Q: What is the target, and how does the starting design sit on it?

A: The target is a DUF7674 domain-containing protein from Caulobacter, possibly just one domain of it, and the design is a 63-residue minibinder. All structures and binding outcomes here are computed predictions, and none comes from an assay.

Target: MHMETLIDGLIAAAPELAPRLAEHYADYDELLGYIFFSYDVVAQAVALHRGSDEDRVRLAAMLALMEQAWAEEGVSHVDAETVAVIALSFLESLDREALQALRPMLGPEMGRAADRYYLPQPPPTLGRRGAMLLRRIFPGFPKKA

Starting design: MRLSRKERRELRRELFTLMQLIAKRVFDAAYEAVAARSNPKEGYEAGRKAARRIRRELKKLVR

The two are predicted to dock like this:
Amino acid sequence: MHMETLIDGLIAAAPELAPRLAEHYADYDELLGYIFFSYDVVAQAVALHRGSDEDRVRLAAMLALMEQAWAEEGVSHVDAETVAVIALSFLESLDREALQALRPMLGPEMGRAADRYYLPQPPPTLGRRGAMLLRRIFPGFPKKA
Amino acid sequence: MRLSRKERRELRRELFTLMQLIAKRVFDAAYEAVAARSNPKEGYEAGRKAARRIRRELKKLVR
Repeated sequence: MHMETLIDGLIAAAPELAPRLAEHYADYDELLGYIFFSYDVVAQAVALHRGSDEDRVRLAAMLALMEQAWAEEGVSHVDAETVAVIALSFLESLDREALQALRPMLGPEMGRAADRYYLPQPPPTLGRRGAMLLRRIFPGFPKKA
Repeated sequence: MRLSRKERRELRRELFTLMQLIAKRVFDAAYEAVAARSNPKEGYEAGRKAARRIRRELKKLVR
């Protein structure tokens, strides 16, 4: 999924992101996904989590769309950047308390990344290839074989 | 030394990613310096200002 397609879907779920995206383009003249997801998308997700039950339904839609983008990972450079932004900006920029609160709402890909790299966990056992997954996430994206 | 068209496209992509990561780190640093002393909103505004400035400077280097 291209990052712009993901952002369009996020705005459909949370229209409050539209003026923040417009401000982002006014600041930078281009999409800096690592900033937009680290600050604007994270702030919106936290705000929806703290809101009404309807807000949490909208948050679930945002999280499901990011999970879909991750699960649809292709071999293209564009798809890899979208996954990198979800991992290195969205998940990493949630503080520990917020990430723990959101954890039950995360799909399989985002949940595994949260459990392994951002929440406290024992080191993986030998043969689980944890170090290899970390390298896949940090220079780009994980691949599902 | 001369780069192929493919190698030049790959280099430009890598430089763009590097510029984004540098701008994010500058954002983070300005945010951290201000948010704790004031509030998260002022931290965010400081981050925007710093990232906009560093991104402008980095674009001069890449042309």

The binder lays two helices against the target. The first runs along target L32, Y34, I35 and Y39, a largely nonpolar strip. The second faces target Y28 and the acidic E23, D27, E30 and D40.

Q: Trial 1 makes Q20E and R52Y. Binder Q20 rests on target L32 and Y34 and hydrogen-bonds to E81 and the G33 backbone, while binder R52 forms a salt bridge with target D27. Is predicted binding tighter or looser?

A: Far looser, with no reliable pose. Glutamate probably suits the acidic target E81 poorly, and tyrosine cannot replace a salt bridge. The starting design remains the running best.

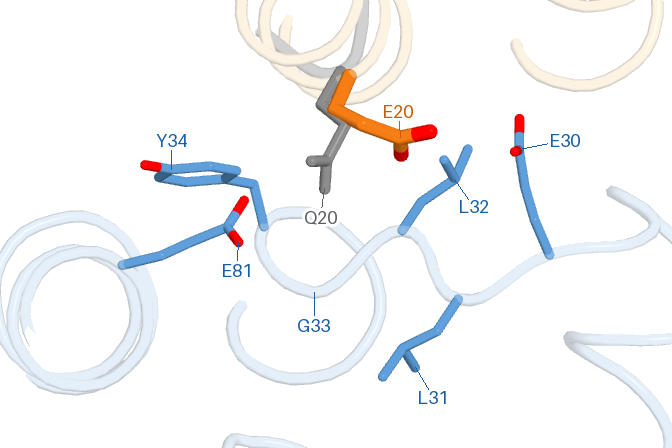
Q20E overlaid on the earlier pose near target G33, Y34 and E81, with the old side chain gray, the new one orange and target residues blue. Only one of the repeated predictions is pictured each time, with dashes for its possible hydrogen bonds; the description keeps to bonds found in a majority of the models.

Q: Trial 2 pairs R13Y with L21A. Binder R13 lies against target H77, and binder L21 against target Y34. What happens to predicted affinity?

A: It falls steeply, and the binder's placement becomes uncertain. Alanine may be too short to cover target Y34, though the tyrosine could also be responsible.

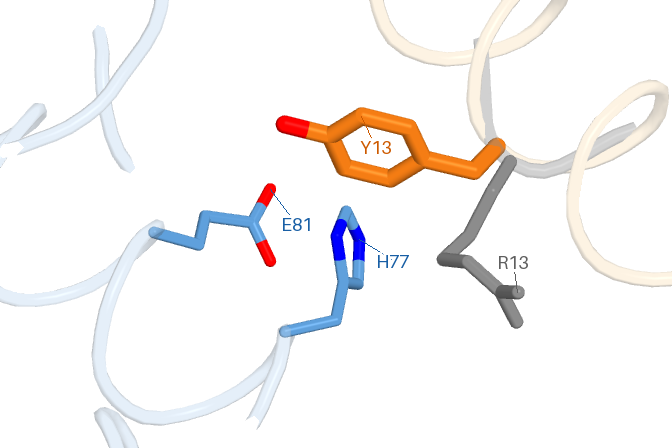
R13Y overlaid on the earlier pose, with target H77 and E81.

Q: Trial 3 brings F27M and R48N. Binder F27 contacts target I35 and Y39, and binder R48 pairs with target E23 and D27. Is this a stronger binder?

A: No, it is predicted to be much weaker, with no dependable pose. Losing a flat ring on the nonpolar strip and losing a positive charge beside the acids are both plausible causes.

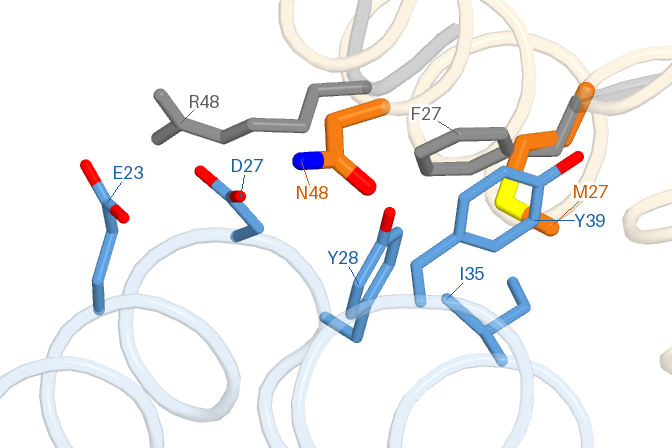
R48N and F27M overlaid on the earlier pose, with target E23, D27, I35 and Y39.

Q: Trial 4 combines L21A and R52Y, at the binder residues touching target Y34 and D27 respectively. Gain or loss?

A: A large predicted loss, again without a settled pose. Both substitutions remove a side chain that seems suited to its partner, but neither is tested alone.

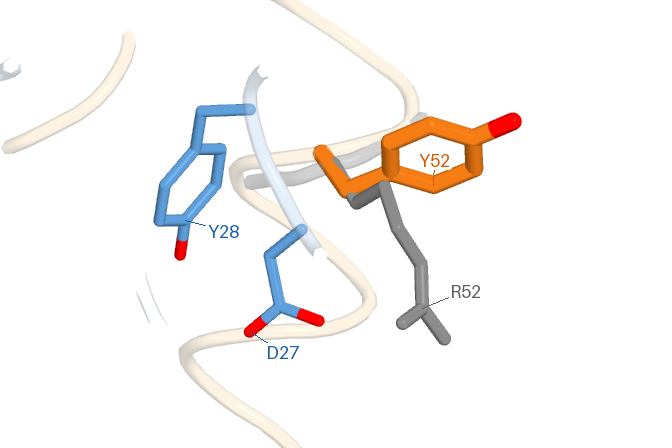
R52Y overlaid on the earlier pose, with target D27 and Y28.

Q: Trial 5 makes E32R and R55Y. Binder E32 has no lasting target contact. Binder R55 lies on target Y28, hydrogen-bonds to its backbone and forms a salt bridge with E30. Tighter or looser?

A: Much tighter in the prediction, and this becomes the running best. Binder Y55 rests on target Y28, E30 and L32 and hydrogen-bonds to E30. The pose shifts: binder Q20 trades its bond to target E81 for one to the Y34 backbone, and binder K24 moves from target Y34 toward S38 and Y39. A ring probably covers this partly nonpolar patch better than arginine. Binder R32 makes no steady contact, but its charge could help near an acidic target.

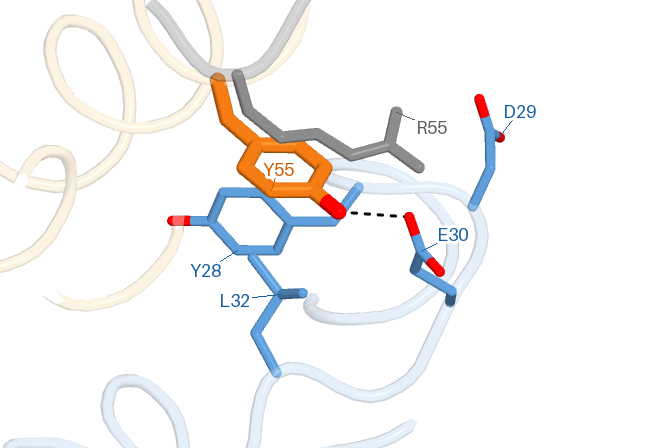
R55Y with target Y28, E30 and L32.

Q: Trial 6 tries A35E and R48K. Binder A35 has no steady partner, and binder R48 bridges to target E23 and D27. What does that do to affinity?

A: It lowers the predicted affinity. Binder K48 keeps the salt bridge to target E23 but loses D27, perhaps because lysine lacks arginine's broad charged tip. Binder E35 finds no partner and adds a possibly unhelpful negative charge.

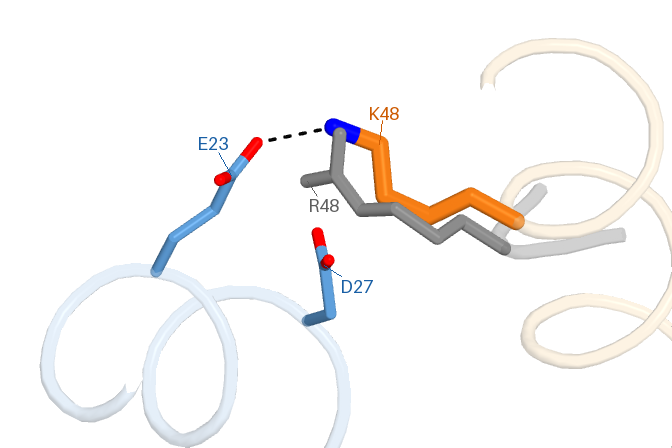
R48K with target E23 and D27.

Q: Trial 7 makes R13A and F16E. Binder R13 touches and hydrogen-bonds to target H77, and binder F16 lies on target E30 and L32. Does it bind more strongly?

A: No, far more weakly, by prediction. Neither new residue holds a contact, and binder Y55 loses its bond to target E30. Glutamate likely fits badly between an acid and a leucine, though the missing arginine may matter too.

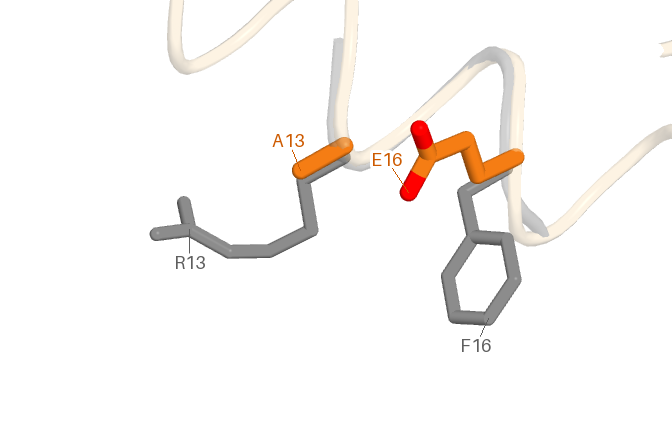
F16E and R13A, with the old binder overlaid on the new pose and no target residue near enough to draw.

Q: Trial 8 introduces E14A and R63Q. Neither binder E14, in the first helix, nor R63, at the chain's end, keeps contact with the target. Gain or loss?

A: A predicted gain, and both carry forward in the new running best. Binder A14 now touches target F138, while binder Q63 remains free. Removing an acid near that ring may help, but the contacts explain little.

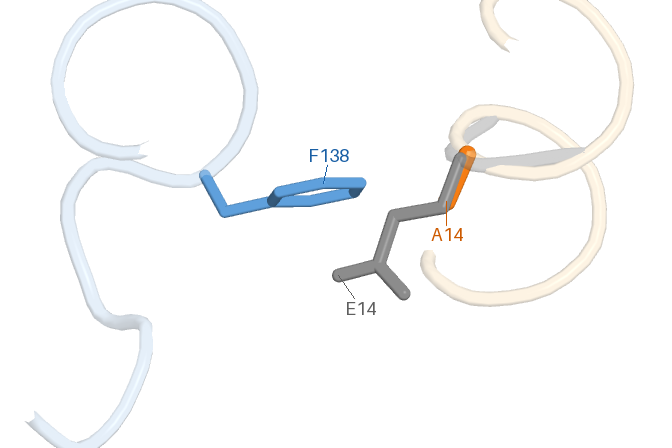
E14A with target F138, the old binder overlaid on the new pose.

Q: Trial 9 makes F16Y and R48Y. Binder F16 sits on target E30 and L32, and binder R48 now pairs with just target D27. Tighter or looser than the running best?

A: The prediction is far looser, with no trustworthy pose. Tyrosine at 48 gives up the salt bridge, and the added hydroxyl at 16 may fit poorly.

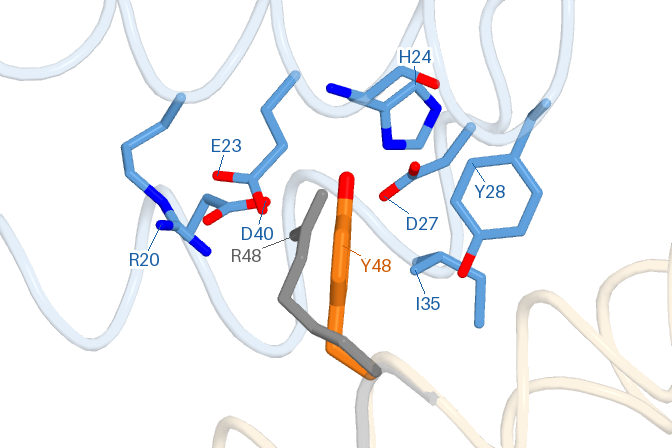
R48Y with target E23, H24, D27 and Y28.

Q: Trial 10 has A14R and Y55F. Binder A14 touches target F138, and binder Y55 rests on target Y28 and L32 while hydrogen-bonding to E30. How does affinity respond?

A: Predicted affinity rises, making this the running best. Binder F55 lies on target Y28, E30 and L32, and binder R14 only grazes target F138. Binder T17 gains a hydrogen bond to target E81, and binder F27 and Y31 settle onto target I35 and Y39, while binder K24 lets go of target Y39 and E92. The hydroxyl at 55 thus seems dispensable, though the benefit cannot be assigned to either substitution.

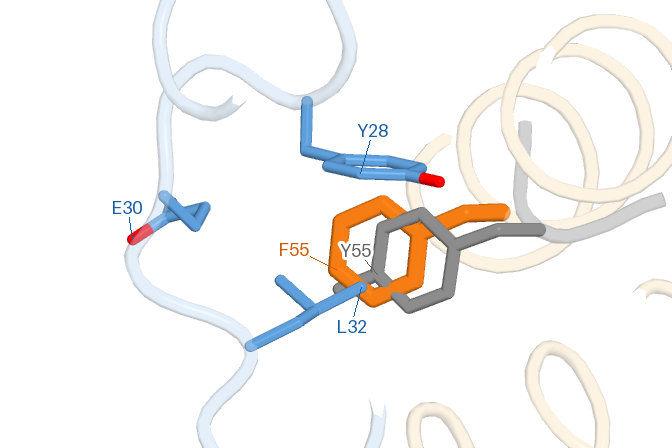
Y55F with target Y28, E30 and L32.

Q: Trial 11 makes F16K and Y44L. Binder F16 covers target E30 and L32. Binder Y44 lies against target R20 and Y39 and hydrogen-bonds to R20 and D40. A stronger binder?

A: No, a much weaker one is predicted. Binder K16 forms a salt bridge with target E30 but leaves L32, and binder L44 loses touch with the target. Binder T17, F27 and Y31 also lose contacts. The new charge pair apparently cannot make up for the missing rings.

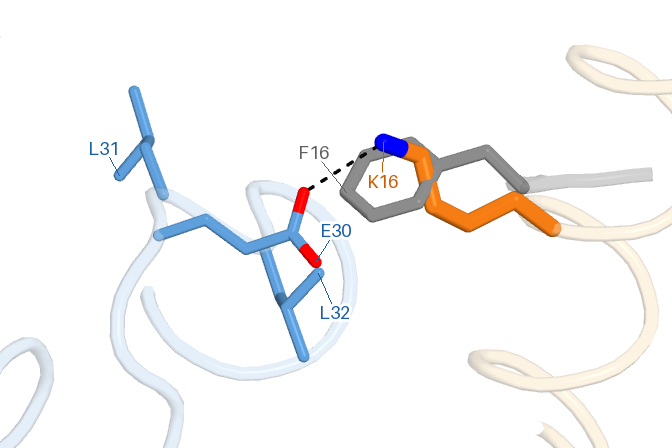
F16K with target E30, L31 and L32.

Q: Trial 12 tries L21R and F27V. Binder L21 rests on target Y34, and binder F27 on target I35 and Y39. Gain or loss?

A: A heavy predicted loss, with no clear pose. Arginine puts a charge on the nonpolar strip, and valine probably cannot fill the ring's space.

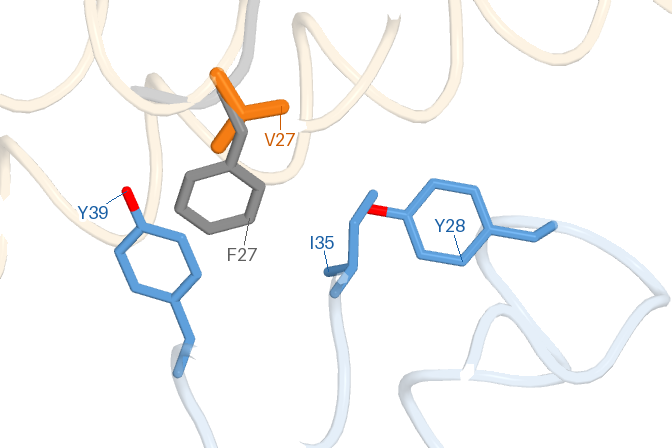
F27V overlaid on the earlier pose, with target Y28, I35 and Y39.

Q: Trial 13 pairs R48E with F55Y. Binder R48 bridges to target D27, and binder F55 covers target Y28, E30 and L32. Tighter or looser?

A: Far looser in the prediction, and the pose is unresolved. Earlier running bests carry tyrosine at 55, so the likelier cause is binder E48 facing the target's acids.

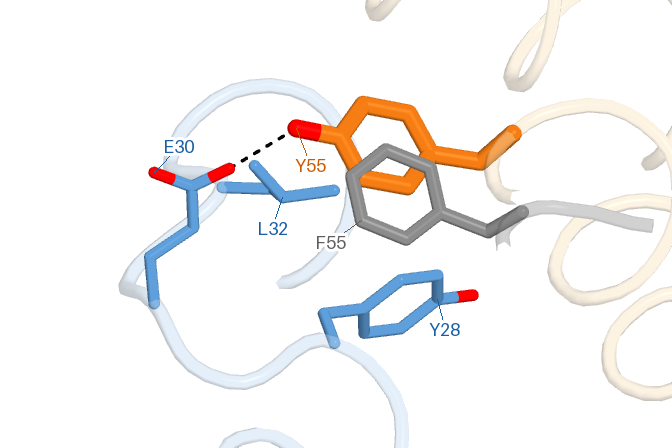
F55Y with target Y28, E30 and L32.

Q: Trial 14 makes R14N and K24D. Binder R14 brushes target F138, and binder K24 lies along target Y34. What is the effect on affinity?

A: Predicted affinity drops sharply. Binder N14 has no steady contact, while binder D24 hydrogen-bonds to target Y39 and forms a salt bridge with R129. But the pose shifts, parting binder T17, L21 and F27 from target E81, Y34 and I35 respectively. The new polar contacts seem a poor trade for that fit.

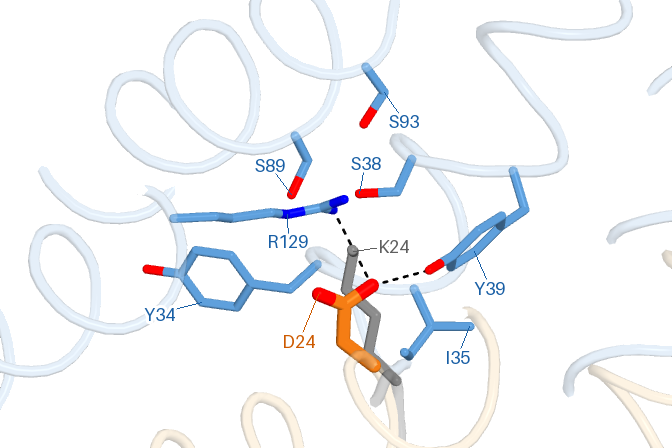
K24D with target Y34, Y39 and R129.

Q: Trial 15 brings A51Q and F55L. Binder A51 touches target Y28, and binder F55 spans target Y28, E30 and L32. Is the variant stronger?

A: No, it is predicted to be weaker. Binder Q51 reaches target I35 and hydrogen-bonds to Y39, binder L55 touches target Y28, L32 and I35, and binder R14 gains target I137 and P139. However, binder T17, F27 and D28 lose their contacts with target E81, I35 and Y39 respectively. Glutamine may be displacing its neighbors, or leucine may fit less well than a ring.

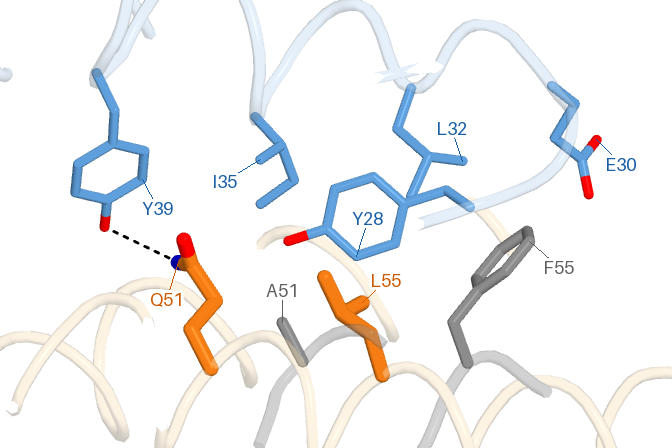
F55L and A51Q with target Y28, L32, I35 and Y39.

Q: Trial 16 makes Y44E and V62I. Binder Y44 engages target R20, Y39 and D40, and binder V62 has no regular contact. Gain or loss?

A: A large loss is predicted. Binder E44 pairs with target R20 but sits near the like-charged D40, and binder I62 stays unengaged. Binder T17, F27 and Y31 lose contacts. Tyrosine probably suits this spot because it can bond to both charges while resting on target Y39.

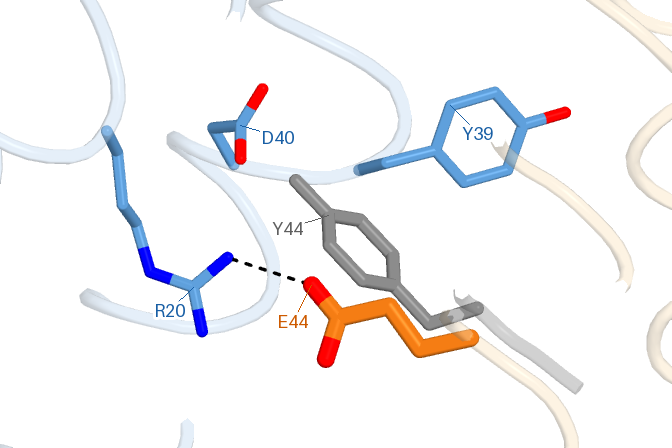
Y44E with target R20, Y39 and D40.

Q: Trial 17 combines D28N with Y44E. Binder D28 hydrogen-bonds to target Y39, which binder Y44 also touches alongside R20 and D40. Tighter or looser?

A: Much looser, as modelled. Binder N28 hardly reaches target Y39, and binder E44 again pairs with target R20. The same contacts of binder T17, F27 and Y31 disappear, which points toward the shared Y44E and leaves the effect of D28N uncertain.

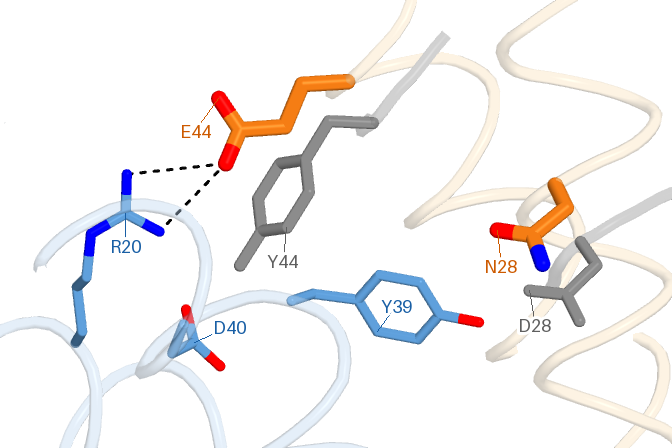
Y44E and D28N with target R20, Y39 and D40.

Q: Trial 18 tries F16Y and Y31Q. Binder F16 lies on target E30 and L32, and binder Y31 on target Y39. What happens to affinity?

A: Computed affinity falls a long way. Binder Y16 hydrogen-bonds to target E30 but no longer covers L32, and binder Q31 only skims target Y39. Binder T17, F27 and A51 also lose contacts. Both substitutions give up nonpolar contact, which likely outweighs the new bond.

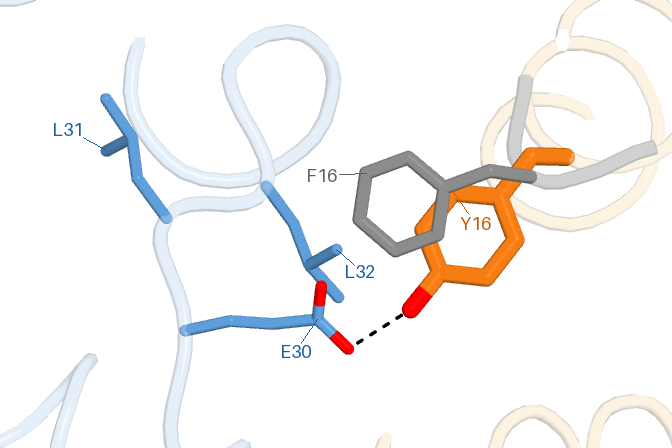
F16Y with target E30, L31 and L32.

Q: Trial 19 makes R52L and F55R. Binder R52 pairs with target D27, and binder F55 rests on target Y28, E30 and L32. A stronger binder?

A: No, the prediction is far weaker, with no convincing pose. Leucine cannot form the salt bridge, and arginine at 55 gives up the ring present in every improved design.

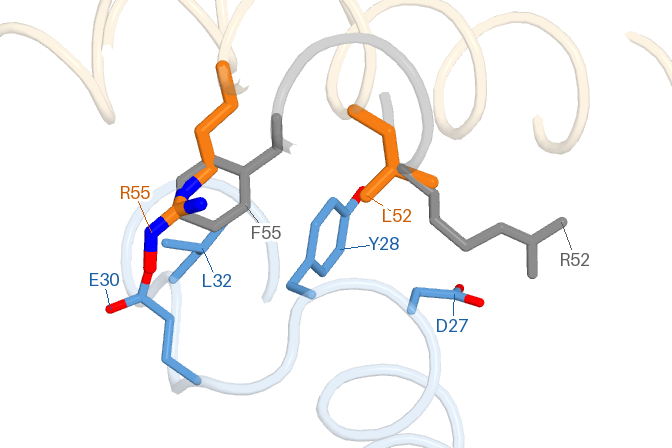
F55R and R52L with target D27, Y28, E30 and L32.

Q: Which design is best overall?

A: The one from trial 10, which differs from the start by E14R, E32R, R55F and R63Q. It is predicted to bind far better than the start, with a confidently modelled interface.

Final design: MRLSRKERRELRRRLFTLMQLIAKRVFDAAYRAVAARSNPKEGYEAGRKAARRIFRELKKLVQ

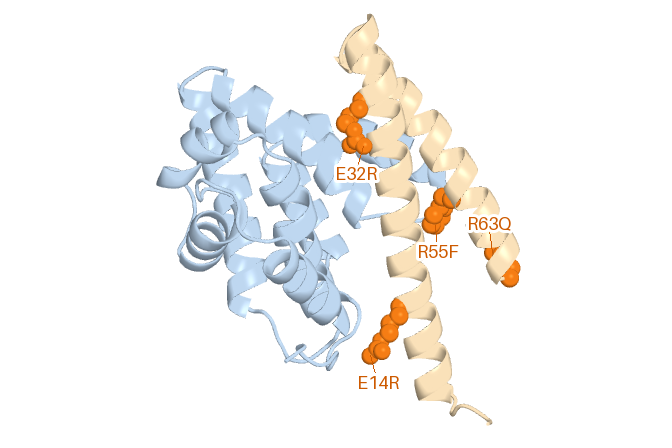
The final complex, with the target pale blue, the binder pale orange and side chains that differ from the start as orange spheres.

Q: What does this target want from a binder?

A: The predictions favor a close nonpolar fit bordered by positive charge, although paired substitutions leave each position's share uncertain.

For the fit, they favor binder F16 and F55 over target E30 and L32, with F55 and the small A51 on target Y28. Binder L21 and K24 lie on target Y34, and binder F27 and Y31 cover the patch formed by target I35 and Y39. Hydrogen bonds come from binder Q20 to the backbone of target G33 and Y34, from binder T17 to target E81, from binder D28 to target Y39, and from binder Y44 to target R20 and D40.

At the acidic border, they favor binder R48 and R52 against target D27, with binder K59 pairing with target E30 and binder R56 bonding to the backbone of target A26 and D27.

They disfavor acids at binder positions 16, 20, 24, 44 and 48, shrinking the nonpolar side chains, and exchanging a well-seated ring for a new salt bridge or hydrogen bond.